Designing a minibinder against a Hyphomicrobiales mobile element protein

The target is a mobile element protein from Hyphomicrobiales.

Target sequence: MPNEPDSDLGGAAQDETAYLESLIREDFERCHPGETLEDLKRRASFSREDRGLLRDWMAIAVSRAAAERAKRSDFNSAA

Starting binder: SLQRVKNVAELAAKSDDKEAKILGRILVRMLRDELKNTPASEKSIRYLAEQLIKLTKKAIKETEKRLAQ

Predicted starting complex, target first:
Amino acid sequence: MPNEPDSDLGGAAQDETAYLESLIREDFERCHPGETLEDLKRRASFSREDRGLLRDWMAIAVSRAAAERAKRSDFNSAA
Amino acid sequence: SLQRVKNVAELAAKSDDKEAKILGRILVRMLRDELKNTPASEKSIRYLAEQLIKLTKKAIKETEKRLAQ
């Protein structure tokens, strides 16, 4: 069974991106009703303002992911 | 009013809280875009402003707890 295409298995960076997007997707949809994050990603290729907006949302996601890691460290270090 | 919402967003943009800064910038952009499209969603602007107020209140309470002990 090792003859599968590598494209799906080589998606580790996309898995990390999908995780980050999951941390902000609900807030994004409530703030931008009728839009998807994919719509913004597409516009970011053509618009400096939309690129900055995407960067801001992803920065929020990174901040939330860092907070989750800190909570796990505190939990694991408890005696 | 829209002016009060704009003031809250601008104060949040100067906050020490990184997430509040970023959300404040997003709210300011939404306000500018909605001024171009007058029938655009006051509900969306009000929702984001309420979320921003909640986030900054939570951040302030967490900071007060740290400074107390």

Nothing here is measured in an experiment; structures and binding effects alike are computed predictions.

1. What is the verdict on L52I: a help, a hindrance or neither for binding? Result: A predicted help, and it is kept. Neither leucine nor isoleucine at this site in binder helix 3 holds a steady contact with the target, so the contacts do not explain the gain.

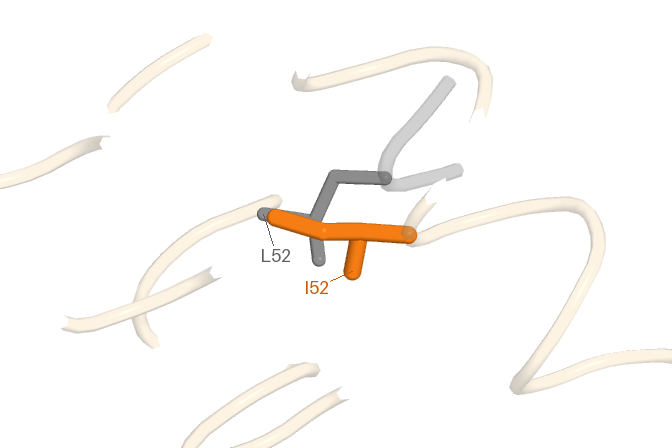
L52I, with the old side chain gray and the new one orange; target residues, blue in close-ups, are too distant to appear here. In every panel, a dashed line is a polar contact in that particular model; the description keeps to bonds found in a majority of the models.

2. Before E42D goes on an order sheet, does it hurt binding? Result: No, it is predicted to help greatly, and it carries forward. Neither acid touches the target steadily from helix 3, so the effect may be indirect. Binder L23 and L35 gain packing against target W57 and L53, and binder K36 gains a backbone hydrogen bond to target E49. Binder R29 leaves target L53, and binder S44 loses its hydrogen bond to the target R30 backbone.

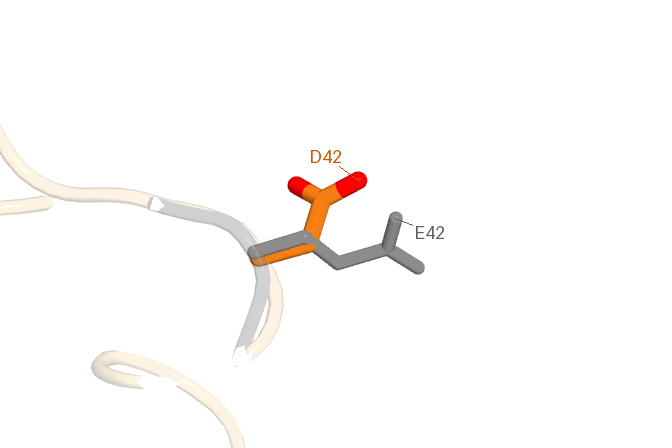
E42D, with no target residue near enough to draw.

3. Should D33E be considered a gain-of-binding mutant? Result: No, predicted binding is about the same, and the best design so far stands. This helix 2 position has no steady partner with either side chain. A few contacts lapse elsewhere, including binder K36's bond to target E49, at no evident cost.

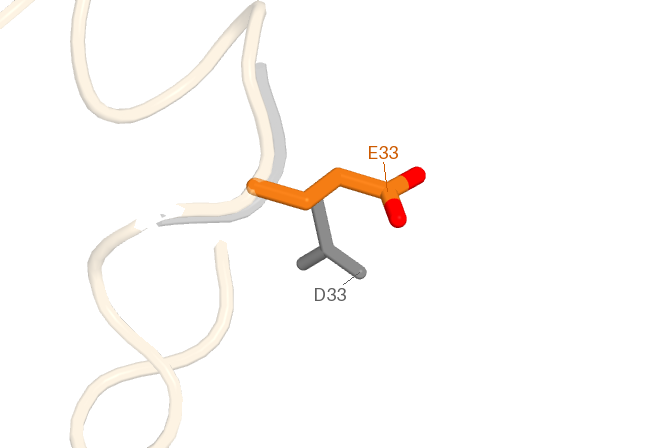
D33E, with no target residue in drawing range.

4. Does the N37E mutant enhance binding? Result: No, it sharply reduces predicted binding and is dropped. The binder's loop asparagine rests against target R43 and hydrogen-bonds to target D50, while glutamate does neither. It lacks the amide's hydrogen-bond donor, and its negative charge may be repelled by D50. The contacts recently gained by binder L23, L35 and K36 also disappear.

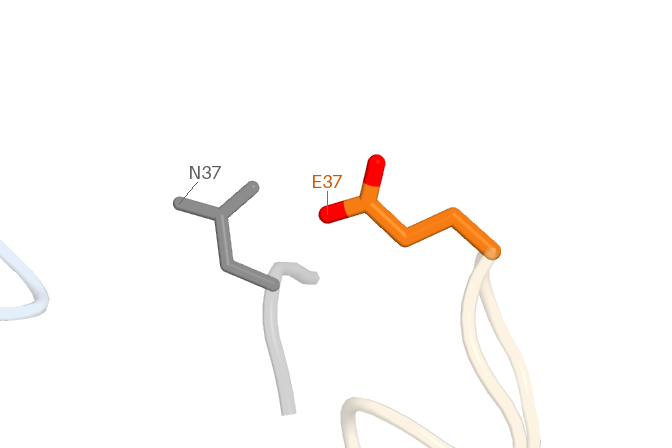
N37E, with the old binder laid onto the new pose and no target residue close enough to show.

5. Is S44E a gain or a loss for binding? Result: A large predicted loss, so serine stays. From binder helix 3, S44 hydrogen-bonds to the backbone of target C31 and nestles against C31 and P33. With glutamate, the binder cannot be placed reliably on the target. A long, charged side chain probably fits poorly so close to the backbone.

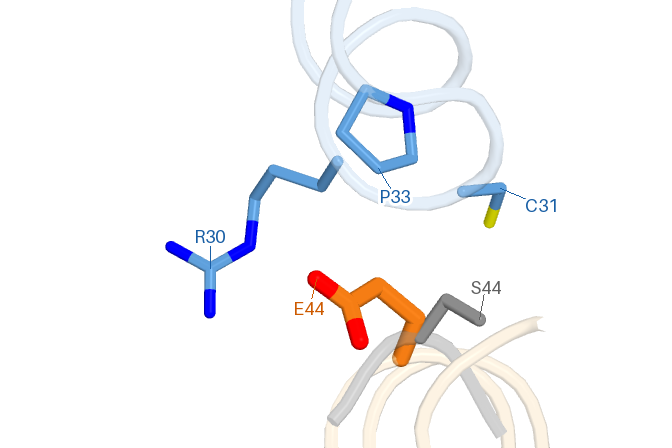
S44E beside target R30, C31 and P33.

6. Would E19N with R25M tighten or loosen the grip on the target? Result: Loosen it greatly, by prediction, and neither is kept. In binder helix 2, E19 lies against target I60 and R64 and forms a salt bridge with R64, while R25 pairs with target D56. The mutant has no dependable bound arrangement. Removing both charge pairs is a plausible cause, though their shares cannot be separated.

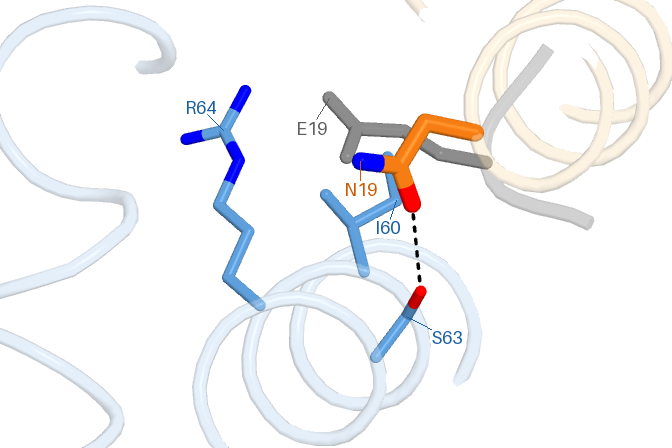
E19N beside target I60, S63 and R64.

7. Is K21P with L55A a help, a hindrance or neither? Result: A predicted help, and both join the best design so far. Neither site, in helices 2 and 3 respectively, contacts the target steadily before or after, yet the binder shifts. Its helix 1 residue N7 now meets target R30 and C31 and hydrogen-bonds to the R30 backbone, while binder M30, L35 and K36 give up contacts. Proline's constrained backbone and alanine's smaller volume may alter how the helices sit.

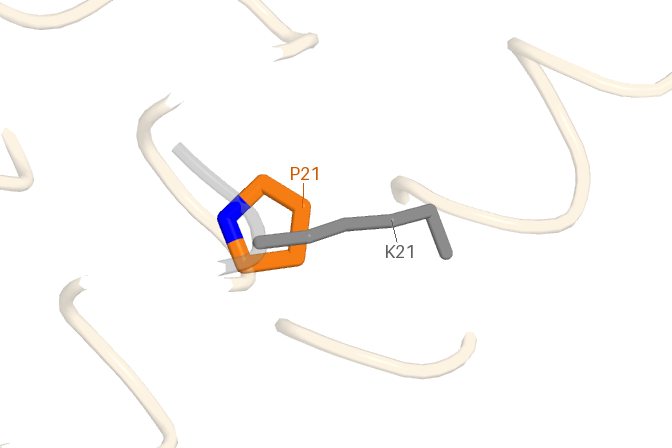
K21P, with no target residue near enough to appear.

8. Before ordering R4L, V8I and R29I together, should one expect binding to suffer? Result: Yes, predicted binding suffers badly, and the set is dropped. In binder helix 1, position 4 still only grazes the target, and position 8 stays against target C31. In helix 2, R29 trades its salt bridge with target D56, plus its packing and backbone hydrogen bond at target G52, for isoleucine's contact with target E49. That trade may matter, but it is not tested alone.

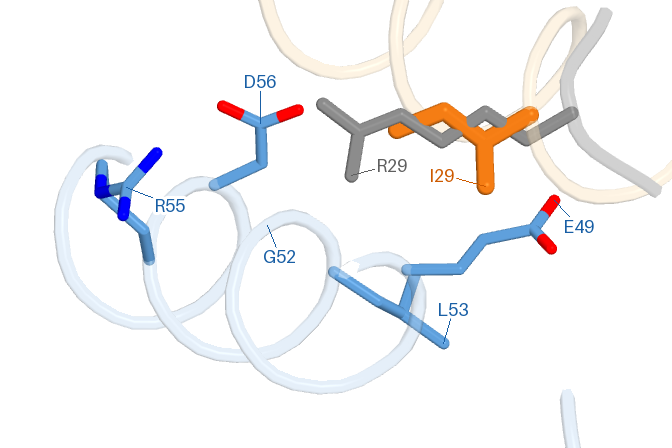
R29I among target E49, G52, L53, R55 and D56.

9. Does R4V with I22Y count as a gain-of-binding mutant? Result: No, it loses heavily in predicted binding and is set aside. Binder V4 settles against target P33, and Y22 in helix 2 covers the same target residues as isoleucine: D56, A59 and I60. Binder R29 even gains a hydrogen bond to the target E49 backbone. The contacts do not explain the loss, though tyrosine's ring may be too bulky here.

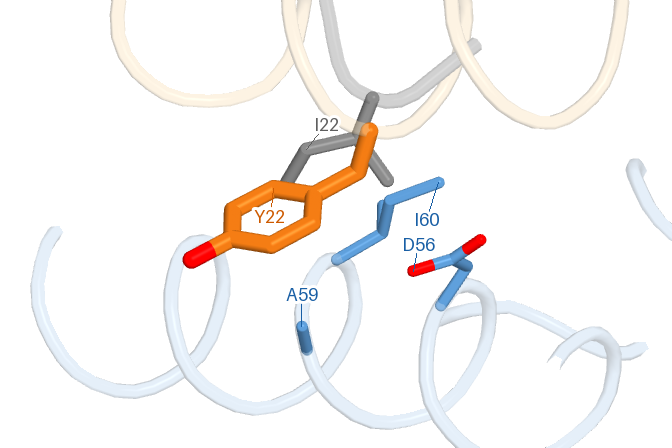
I22Y beside target D56, A59 and I60.

10. Does combining N7D, E19Q and K36H enhance binding? Result: No, it reduces predicted binding, and none is retained. Binder D7 only brushes target R30 and C31, lacking the amide that lets asparagine donate a hydrogen bond to the backbone. Binder Q19 holds target R64 by a hydrogen bond instead of a salt bridge, and the loop replacement K36H removes a salt bridge to target E49. Binder R29 also leaves target G52. Any of these could contribute.

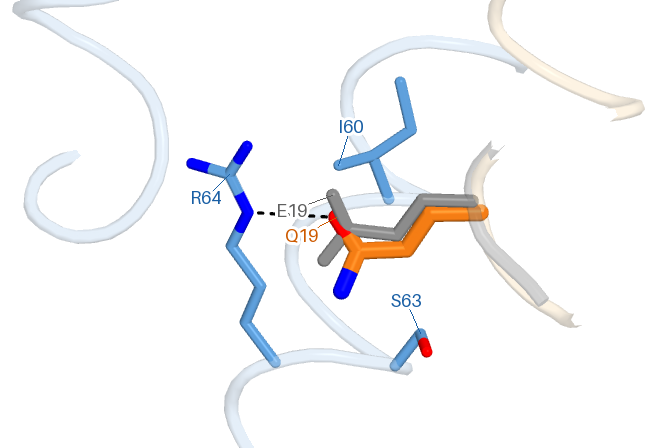
E19Q near target I60, S63 and R64.

11. What is the verdict on R29M, D33E and A40V together: help, hindrance or neither? Result: A predicted help, and all three carry forward. Binder M29 lies against target E49 and L53, replacing arginine's contacts with target G52 and D56. Binder D33 sits near the like-charged target E49, whereas E33 has no steady contact; loop position 40 has none either way. Flexible nonpolar packing and reduced repulsion may together outweigh the lost salt bridges, including that of binder K36 with target E49.

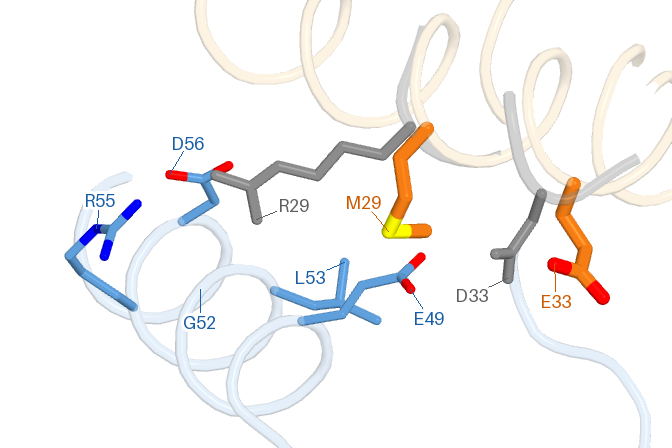
R29M and D33E with target E49, G52, L53, R55 and D56.

12. Would P21K with M29R tighten or loosen the grip? Result: The modelled grip loosens greatly, so P21 and M29 stay. Binder position 21 still has no steady partner, while R29 touches target L53 and hydrogen-bonds to the target E49 backbone. The binder shifts: its K36 pairs with target E49 again, but its E33 approaches that same negative charge. Binder N7 loses its backbone bond to target R30, and N7 and V8 leave target C31, suggesting that helix 1 is less well anchored.

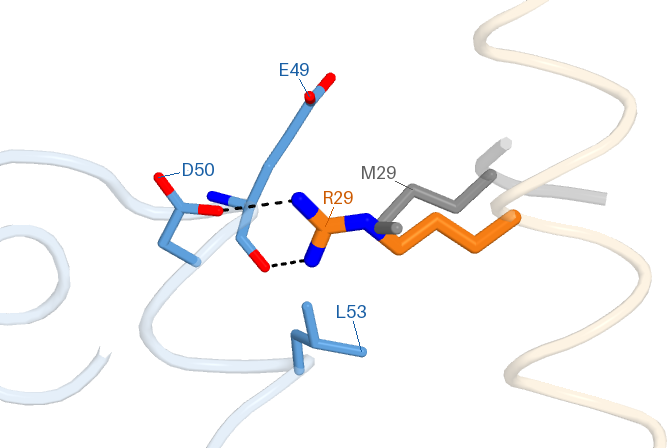
M29R beside target E49, D50 and L53.

13. Is V8I alone a help, a hindrance or neither? Result: Neither, by prediction, and valine stays. The larger helix 1 side chain keeps target C31 and also reaches target W57, without evident benefit. This hints that the loss in mutant 8 comes from its other replacements, although the surrounding sequence now differs.

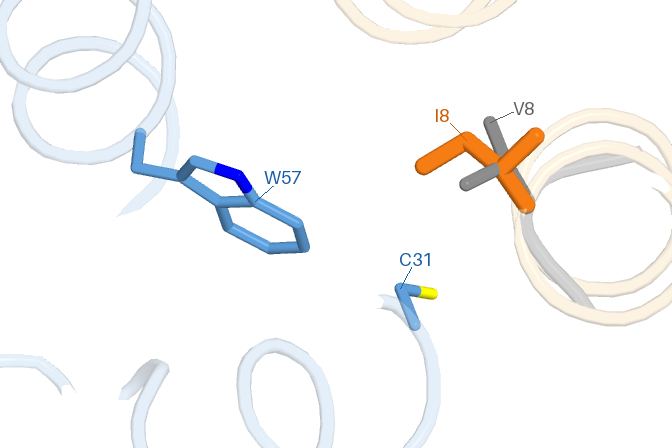
V8I beside target C31 and W57.

14. Before M29R, E33H and A55L go on an order sheet, does the combination hurt binding? Result: Yes, predicted binding suffers greatly, and it is dropped. Binder R29 regains its salt bridge with target D56 but sits near the positive target R55; binder positions 33 and 55 make no steady contact. The binder shifts so that helix 3 engages target C31 and D27, while N7 and V8 lose the same contacts as in mutant 12. Since mutant 7 has those contacts with R29 present, arginine alone probably does not explain the shift.

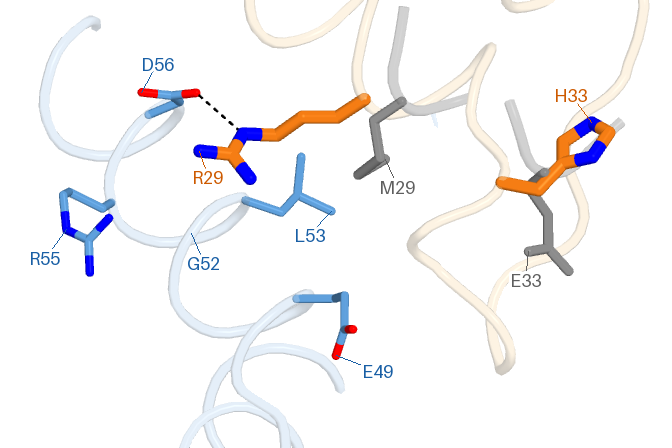
M29R and E33H with target E49, G52, L53, R55 and D56.

15. Should R4A with L11E be considered a gain-of-binding mutant? Result: No, computed binding falls steeply, and the pair is discarded. In binder helix 1, position 4 skims target C31 and P33 as before. L11, however, packs against target D27 and W57, whereas E11 brings a negative charge near D27. Its new salt bridge with target R30 seems a poor exchange for nonpolar contact with tryptophan.

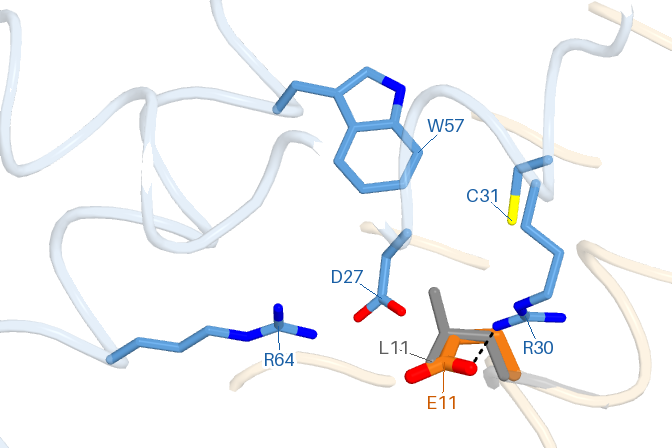
L11E among target D27, R30, C31, W57 and R64.

16. Does the E10D mutant enhance binding? Result: No, predicted binding is essentially unaltered, and glutamate stays. Binder E10 in helix 1 forms a salt bridge with target R30 that the shorter aspartate does not maintain. The pair apparently adds little, as is common for salt bridges exposed to water.

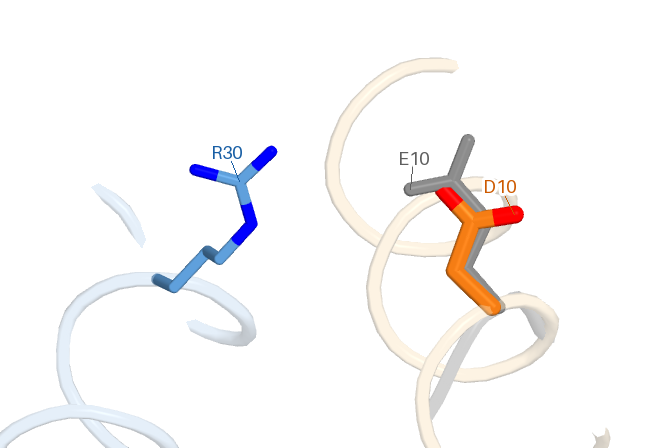
E10D beside target R30.

17. Is R4W a gain or a loss for binding? Result: A predicted loss, so it is not kept. Where the helix 1 arginine only grazes target C31 and P33, tryptophan packs against P33, and binder M30 gains contact with target H32. Added contacts do not explain a loss; the large ring may fit awkwardly at this edge.

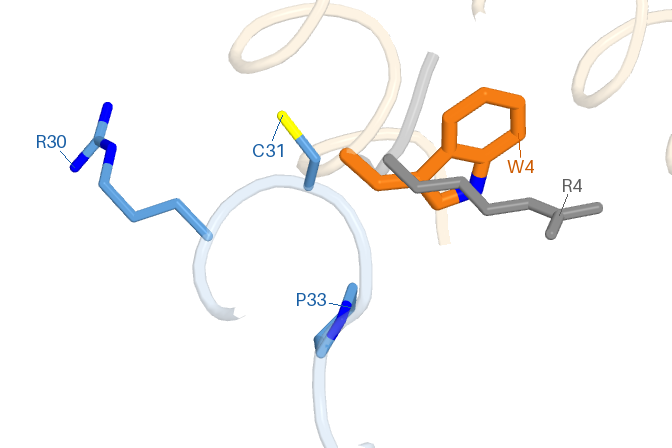
R4W near target R30, C31 and P33.

18. Would R4A alone tighten or loosen the grip? Result: Neither, by prediction, and the best design so far stands. Alanine brushes target C31 and P33 just as arginine does, so the long, charged side chain seems dispensable. This points to L11E as the damaging replacement in mutant 15.

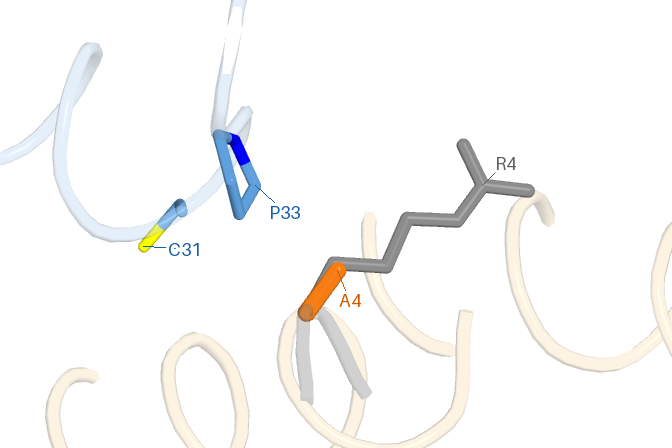
R4A beside target C31 and P33.

The overall best is mutant 11, carrying K21P, R29M, D33E, A40V, E42D, L52I and L55A. It is predicted to bind far better than the starting design, and its interface is modelled with confidence.

Final binder: SLQRVKNVAELAAKSDDKEAPILGRILVMMLREELKNTPVSDKSIRYLAEQIIKATKKAIKETEKRLAQ

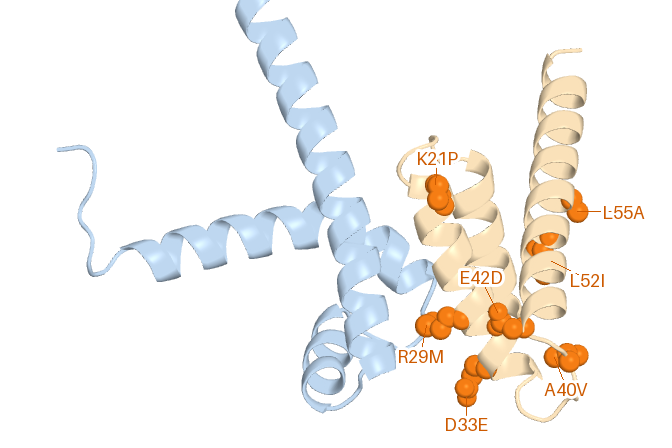
The whole final complex, with the target pale blue, the binder pale orange and side chains that differ from the start as orange spheres.

What does this target want from a binder? The predictions favor nonpolar side chains over target L53, W57, A59 and I60, supplied by binder I22, L23, I26 and M29 in helix 2 and L11 in helix 1. The case for L11 is the clearest; M29 arrives only alongside other replacements, and L23 and I26 are never varied. Around this patch they favor an acid at binder position 19 facing target R64 and a base at 25 facing target D56. Near target R30 and C31, they favor a hydrogen-bond donor such as asparagine at binder position 7, with valine or isoleucine at 8.

Away from the interface, the predictions favor binder D42, I52, and P21 together with A55, possibly because these influence how the helices meet the target. They disfavor glutamate at binder position 11 and, in the earlier pose, at 37 and 44, as well as tryptophan at 4. Combinations that remove the charge at 19, put tyrosine at 22 or pull helix 1 off target C31 also fare poorly in prediction, even when new contacts appear.